Q: The target is dynein light chain roadblock from Dictyostelia: MNVELEESFKKIQSHKGVVGVLIINKQGSVIKSTFDQEVSLSYSKVILDMFPKAHDLLKVNDNNDELSFFRVRSKDNDIMVTPDKDFFLMVVNKINK

The starting nanobody, numbered sequentially along its chain, is: EVQLVESGGGLVQPGGSLRLSCTASGMISINYFIGWYRQAPGNQRELAATIAGERGANYADSVKGRFTISRDKNTVYLQMNSLKPEDTAVYYCHLLDISKLLNLKEYWGQGTQVTVSS

Predicted structure:
Amino acid sequence: MNVELEESFKKIQSHKGVVGVLIINKQGSVIKSTFDQEVSLSYSKVILDMFPKAHDLLKVNDNNDELSFFRVRSKDNDIMVTPDKDFFLMVVNKINK
Amino acid sequence: EVQLVESGGGLVQPGGSLRLSCTASGMISINYFIGWYRQAPGNQRELAATIAGERGANYADSVKGRFTISRDKNTVYLQMNSLKPEDTAVYYCHLLDISKLLNLKEYWGQGTQVTVSS
């Protein structure tokens, strides 16, 4: 495991309001997760389905633009998904607590 | 390069109010946490309040109900009501940019003094 990756995971996880962190590779393999295995794999599948569509949406507005991240906000949760090199990072932040 | 500039500190009597502001300049991402930490003399720096993006506020137990964090574009505010002597500290704006997983960026302001004195 990359020492920098482990340090980033811990730093994000320790931030107040963060209730979950998931790191996957671009093929959907779970690298690090605060969720159990079944939940992690479910998120991974959804992220891989959503990311290309979010990217395509952005490119309709500006074909030269690049997706920095996307965010899904519900009443109680804010889920942020960030691509970075060989990984996707997902962070679940609780809004009402 | 991100720079954080705080203002709004000062001297106030117990029960009084102050409003701190922090303006972030040079920022190119919105994928971050921003908020306020505080440090009293002789103590370690501790979280007061954070906000993720535009909403999603979280507070230390010691300030819940008295402090309110809010954001307007690149400026974050901390409304501090019902101030107590225990709130006396230097208040630092803090930003954690999570846009780059292998290179998280952390920024701190210069700090603004809040003194609550009877």

A: Every structure and binding outcome here is computed, and none is measured.

Q: What does swapping the binder's phenylalanine 33 to glutamate do?

A: Phe33, in CDR1, rests against the target's His15, Val18 and Met80. The variant is predicted to bind worse than the reference, meaning the best design so far, here the starting one. No reliable complex emerges, probably because this largely nonpolar patch suits a ring better than a charge.

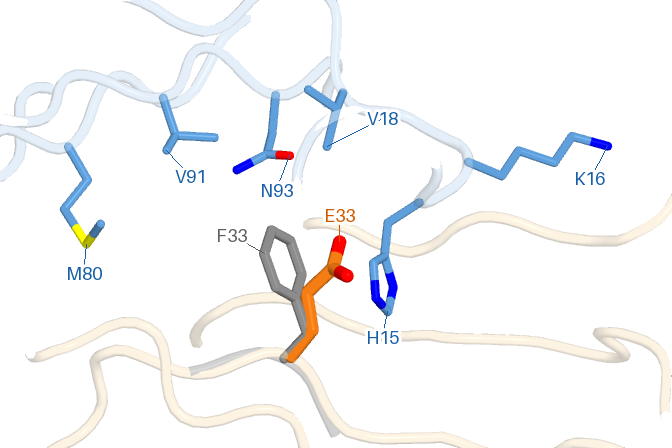
Phenylalanine 33 to glutamate near the target's His15, Val18 and Met80, with the old side chain gray, the new one orange and target residues blue. Here and below, any dashes link polar atoms that lie close in one sampled model; a bond that most other predictions lack is treated as absent in the text.

Q: What about phenylalanine 33 to proline with tyrosine 59 to lysine?

A: Phe33 has those same partners, while Tyr59 in CDR2 grazes the target's Lys16. Predicted binding is worse, and the binder's placement is uncertain. Proline removes the ring and lysine may repel Lys16, but their effects cannot be separated.

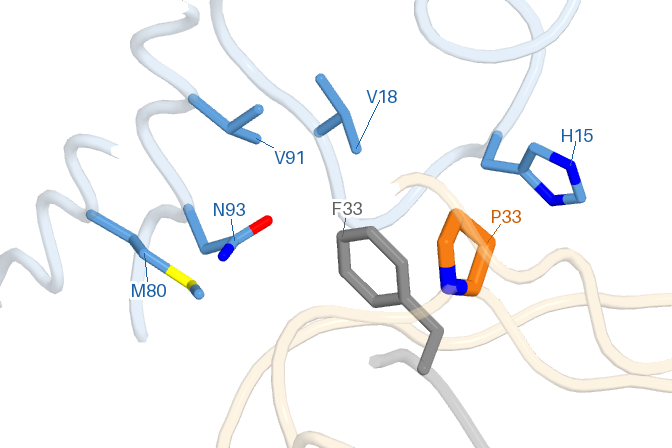
Phenylalanine 33 to proline, with the target's His15, Val18 and Met80.

Q: And leucine 96 to alanine?

A: Leu96, in CDR3, lies against the target's Lys11. This variant is expected to bind worse, with no dependable pose. Alanine is probably too short to reach the hydrocarbon stem of that lysine.

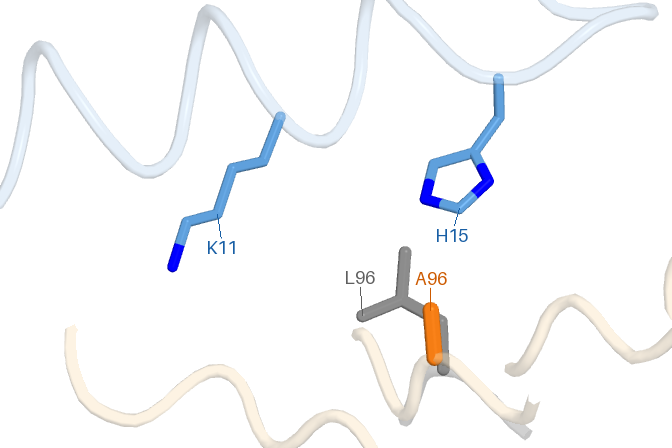
Leucine 96 to alanine beside the target's Lys11 and His15.

Q: How does leucine 104 to serine fare?

A: Leu104, also in CDR3, covers Ser8, Lys11 and Ile12 on a target helix. The prediction is for worse binding, without a settled arrangement. A small polar side chain likely leaves that helix face uncovered.

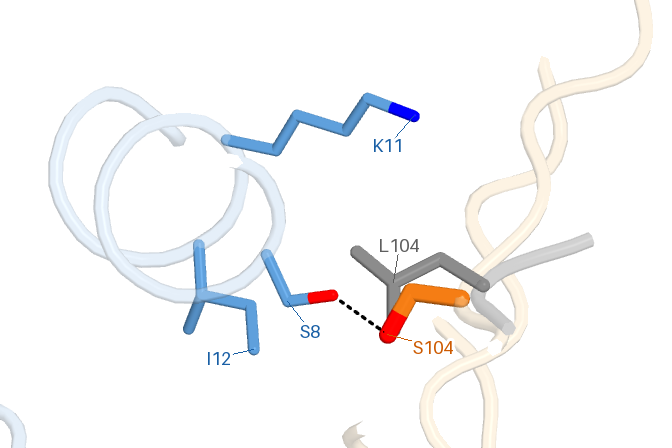
Leucine 104 to serine, with the target's Ser8, Lys11 and Ile12.

Q: Suppose glycine 56 goes to tyrosine and asparagine 58 to glutamine?

A: Both lie in CDR2. Gly56 brushes the target's Asn93 and Ile95, and Asn58 skims its Lys16, Gly17, Asn93 and Lys94. The pair is predicted to bind worse and yields no trustworthy complex. Both swaps add bulk, so crowding is plausible, though this variant cannot single out either.

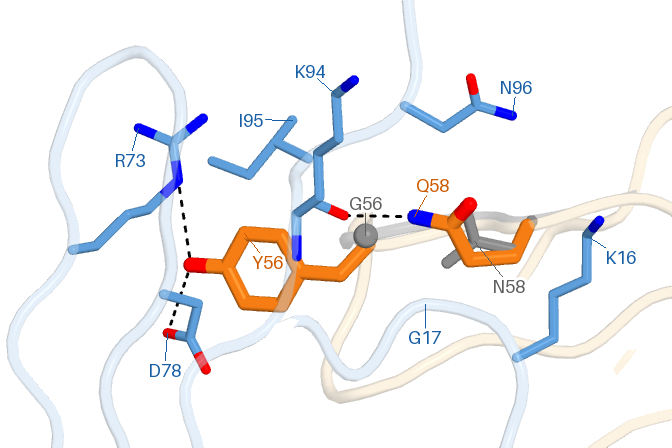
Glycine 56 to tyrosine and asparagine 58 to glutamine, near the target's Lys16, Gly17, Lys94 and Ile95.

Q: What happens with phenylalanine 33 to histidine?

A: The swap replaces the ring lying on the target's His15, Val18 and Met80. Modelled binding is worse, and the pose is unresolved. Histidine is aromatic but smaller and more polar, which suggests that this patch needs a sizeable hydrophobic side chain.

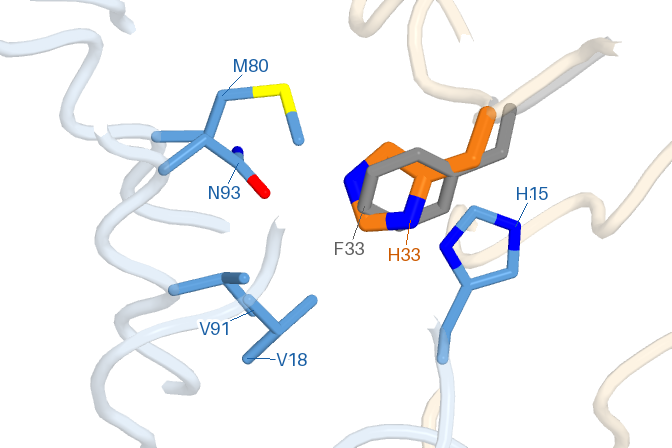
Phenylalanine 33 to histidine, with the target's His15, Val18 and Met80.

Q: And leucine 101 to isoleucine?

A: Leu101, in CDR3, nestles among the target's Leu5, Ile23, Asp84, Phe87 and Leu89, while its backbone hydrogen-bonds to Ser8 and Asp84. The variant is predicted to bind about the same. Isoleucine loses Leu5 and Ile23 but keeps the other contacts and the backbone bonds, which apparently suffice. The reference retains leucine.

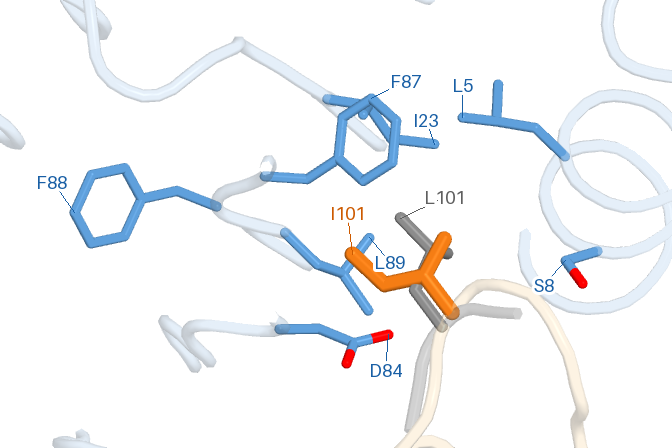
Leucine 101 to isoleucine among the target's Leu5, Ile23, Asp84, Phe87 and Leu89.

Q: What of isoleucine 98 to valine together with leucine 102 to methionine?

A: These CDR3 residues meet the target helix, Ile98 at Ile12 and Leu102 at Glu4 and Leu5. Worse binding is predicted, with no convincing placement. Both replacements are hydrophobic, so shape may matter here, but either or both could be responsible.

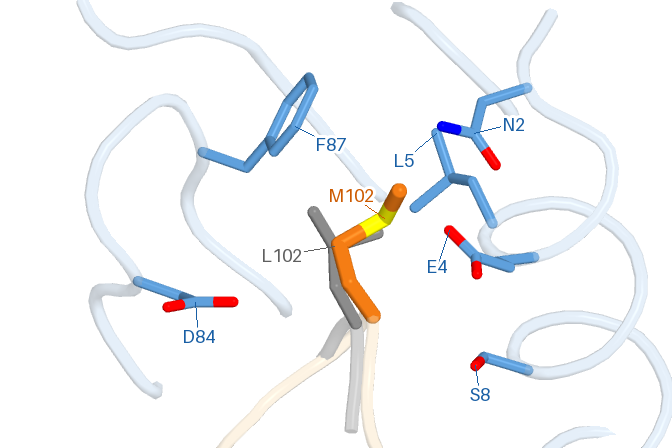
Leucine 102 to methionine near the target's Glu4 and Leu5.

Q: How about isoleucine 30 to asparagine?

A: Ile30, in CDR1, leans on the target's Phe69. Predicted binding is essentially unchanged, so the reference stands. Asparagine still meets Phe69, and its backbone hydrogen-bonds to the target's Arg71. This contact does not seem to require a hydrophobic residue.

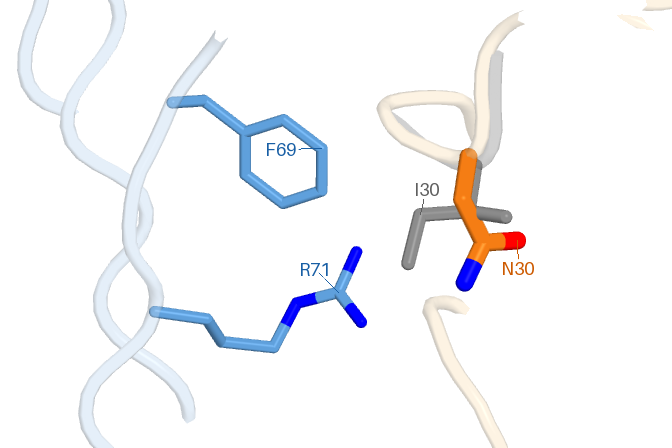
Isoleucine 30 to asparagine, with the target's Phe69 and Arg71.

Q: What does glycine 56 to tyrosine do alone?

A: Gly56 only just reaches the target's Asn93 and Ile95. The variant is expected to bind worse, with no credible pose. Tyrosine is therefore unfavorable even without the swap at 58, perhaps because there is too little room for its ring.

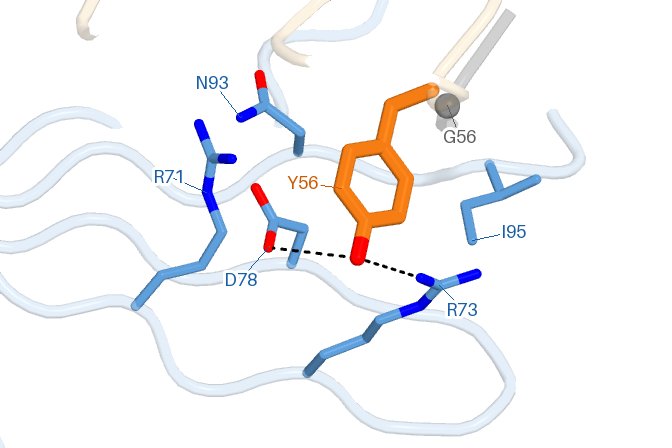
Glycine 56 to tyrosine near the target's Asp78, Asn93 and Ile95.

Q: And isoleucine 30 to leucine?

A: The reference still has Ile30 against the target's Phe69. Modelled binding stays level, and the swap is not kept. Leucine preserves that contact and makes the backbone bond to Arg71, while the binder's Leu102 slips off the target's Glu4. Position 30 again looks tolerant.

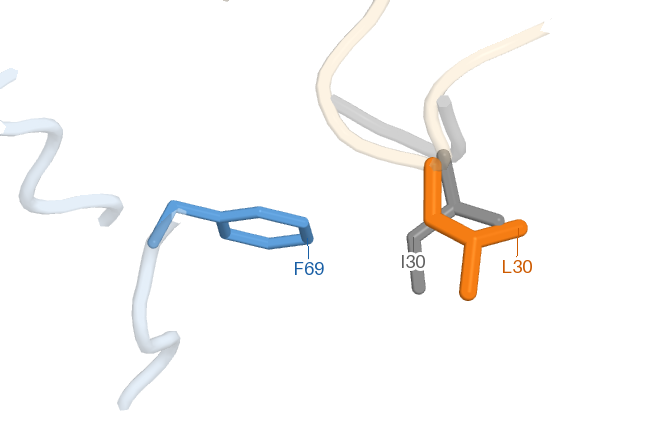
Isoleucine 30 to leucine beside the target's Phe69.

Q: What comes of glycine 56 to serine?

A: Gly56 offers no side chain to the nearby Asn93 and Ile95 of the target. This variant is predicted to bind better and becomes the reference. Serine itself only brushes the target's Asp78, Asn93, Lys94 and Ile95, but hydrogen bonds appear around it: from the binder's Thr50 to His15, and from its Ala57 backbone and Asn58 to Asn96. The binder's Leu101 stops packing against Asp84. Serine may be small enough to fit where tyrosine cannot, while steadying CDR2 so that its neighbors engage.

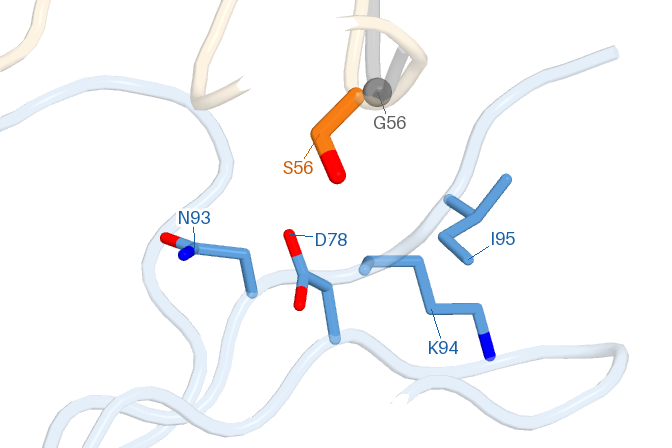
Glycine 56 to serine, with the target's Asp78, Asn93, Lys94 and Ile95.

Q: What about isoleucine 30 to asparagine plus asparagine 31 to valine?

A: In this reference, Ile30 hardly touches the target's Phe69, while Asn31 lies against Phe69 and Met80 and hydrogen-bonds to Thr82. The prediction is for better binding, and both swaps carry forward. Asn30 now sits against Phe69, and Val31 gives up the hydrogen bond but contacts Phe69, Met80 and Thr82. Valine plausibly suits this mostly nonpolar surface. Asn30 alone was neutral on the earlier reference, but valine is not tested alone, so the credit stays with the pair.

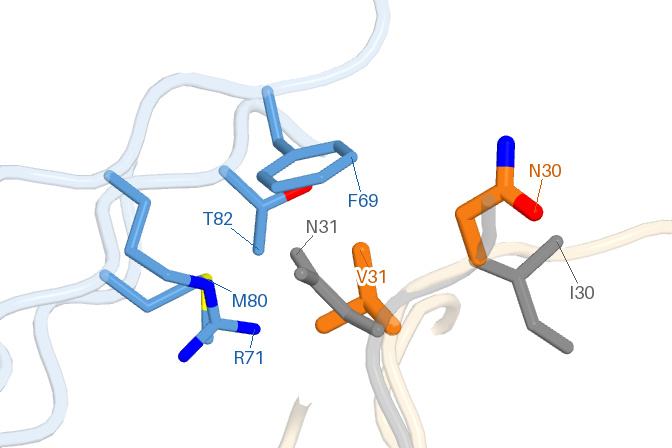
Isoleucine 30 to asparagine and asparagine 31 to valine, with the target's Phe69, Arg71, Met80 and Thr82.

Q: How does alanine 52 to isoleucine fare?

A: Ala52, in CDR2, makes glancing contact with the target's Asn93. With isoleucine the design is expected to bind better, making it the new reference. Ile52 reaches His15, Gly17, Val18 and Asn93. Elsewhere, the binder's Phe33 gains the target's Ile12, and its Arg55 settles against Ile95 and forms a backbone-to-backbone hydrogen bond with Asn96. The larger hydrophobic side chain probably fills space that alanine left empty.

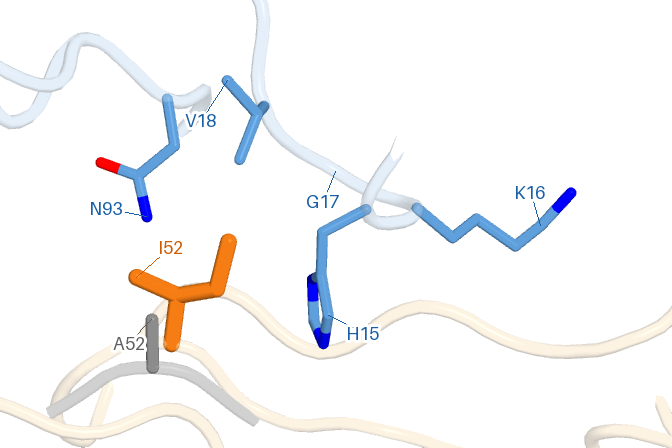
Alanine 52 to isoleucine among the target's His15, Gly17, Val18 and Asn93.

Q: And lysine 100 to histidine?

A: Lys100, in CDR3, scarcely meets the target's Asp84. Binding is predicted to be much the same, so lysine stays. Histidine hydrogen-bonds to Asp84, but that may merely offset the loss of a positive charge near the acid.

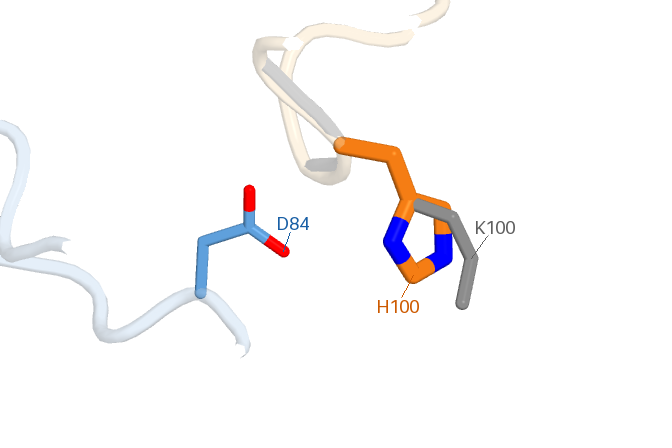
Lysine 100 to histidine beside the target's Asp84.

Q: What does serine 99 to threonine do?

A: Ser99, in CDR3, lightly touches the target's Pro83 and Asp84. The variant is modelled to bind worse and is dropped. Threonine also grazes Thr82, and the binder's Asn30 gains a hydrogen bond to Arg71, but its Val31 loses packing on Thr82 and its Ile52 on His15. The extra methyl group may nudge the binder enough to loosen those contacts.

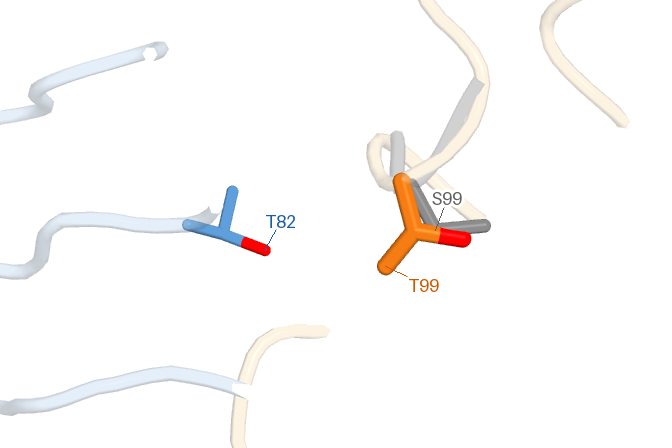
Serine 99 to threonine near the target's Thr82.

Q: Which design is best overall?

A: It is the one combining glycine 56 to serine, isoleucine 30 to asparagine, asparagine 31 to valine and alanine 52 to isoleucine. It is predicted to bind far better than the start, with a confidently modelled interface.

Its sequence is: EVQLVESGGGLVQPGGSLRLSCTASGMISNVYFIGWYRQAPGNQRELAATIIGERSANYADSVKGRFTISRDKNTVYLQMNSLKPEDTAVYYCHLLDISKLLNLKEYWGQGTQVTVSS

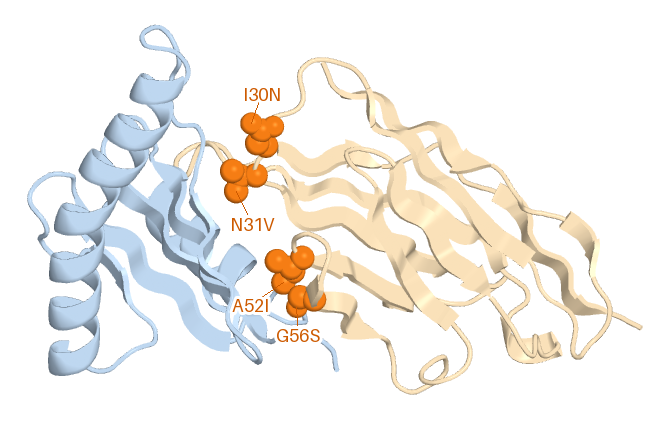
The whole final complex, with the target pale blue, the binder pale orange and side chains that differ from the start as orange spheres.

Q: What does this target want from a binder?

A: The predictions favor a hydrophobic core with hydrogen bonds around it. In CDR1, they favor phenylalanine at 33, against the target's Ile12, His15 and Val18, and the pairing of Asn30 with Val31 over its Phe69, Met80 and Thr82. In CDR2, they favor isoleucine at 52 and a small serine at 56, which in the final model hydrogen-bonds to the target's Asn93 and the backbone of Lys94.

In CDR3, the binder's Leu96, Ile98, Leu101, Leu102 and Leu104 cover the target helix from Leu5 to Ile12 and the adjoining Phe87 and Leu89. Two salt bridges, neither probed by a swap, join the binder's Glu106 to Lys11 and its Glu54 to Arg73. Binder positions 30, 100 and 101 tolerate the single swaps tried.

The predictions disfavor charged or polar replacements at 33, small residues at 96 or 104, a bulky ring at 56, threonine at 99, and valine at 98 combined with methionine at 102.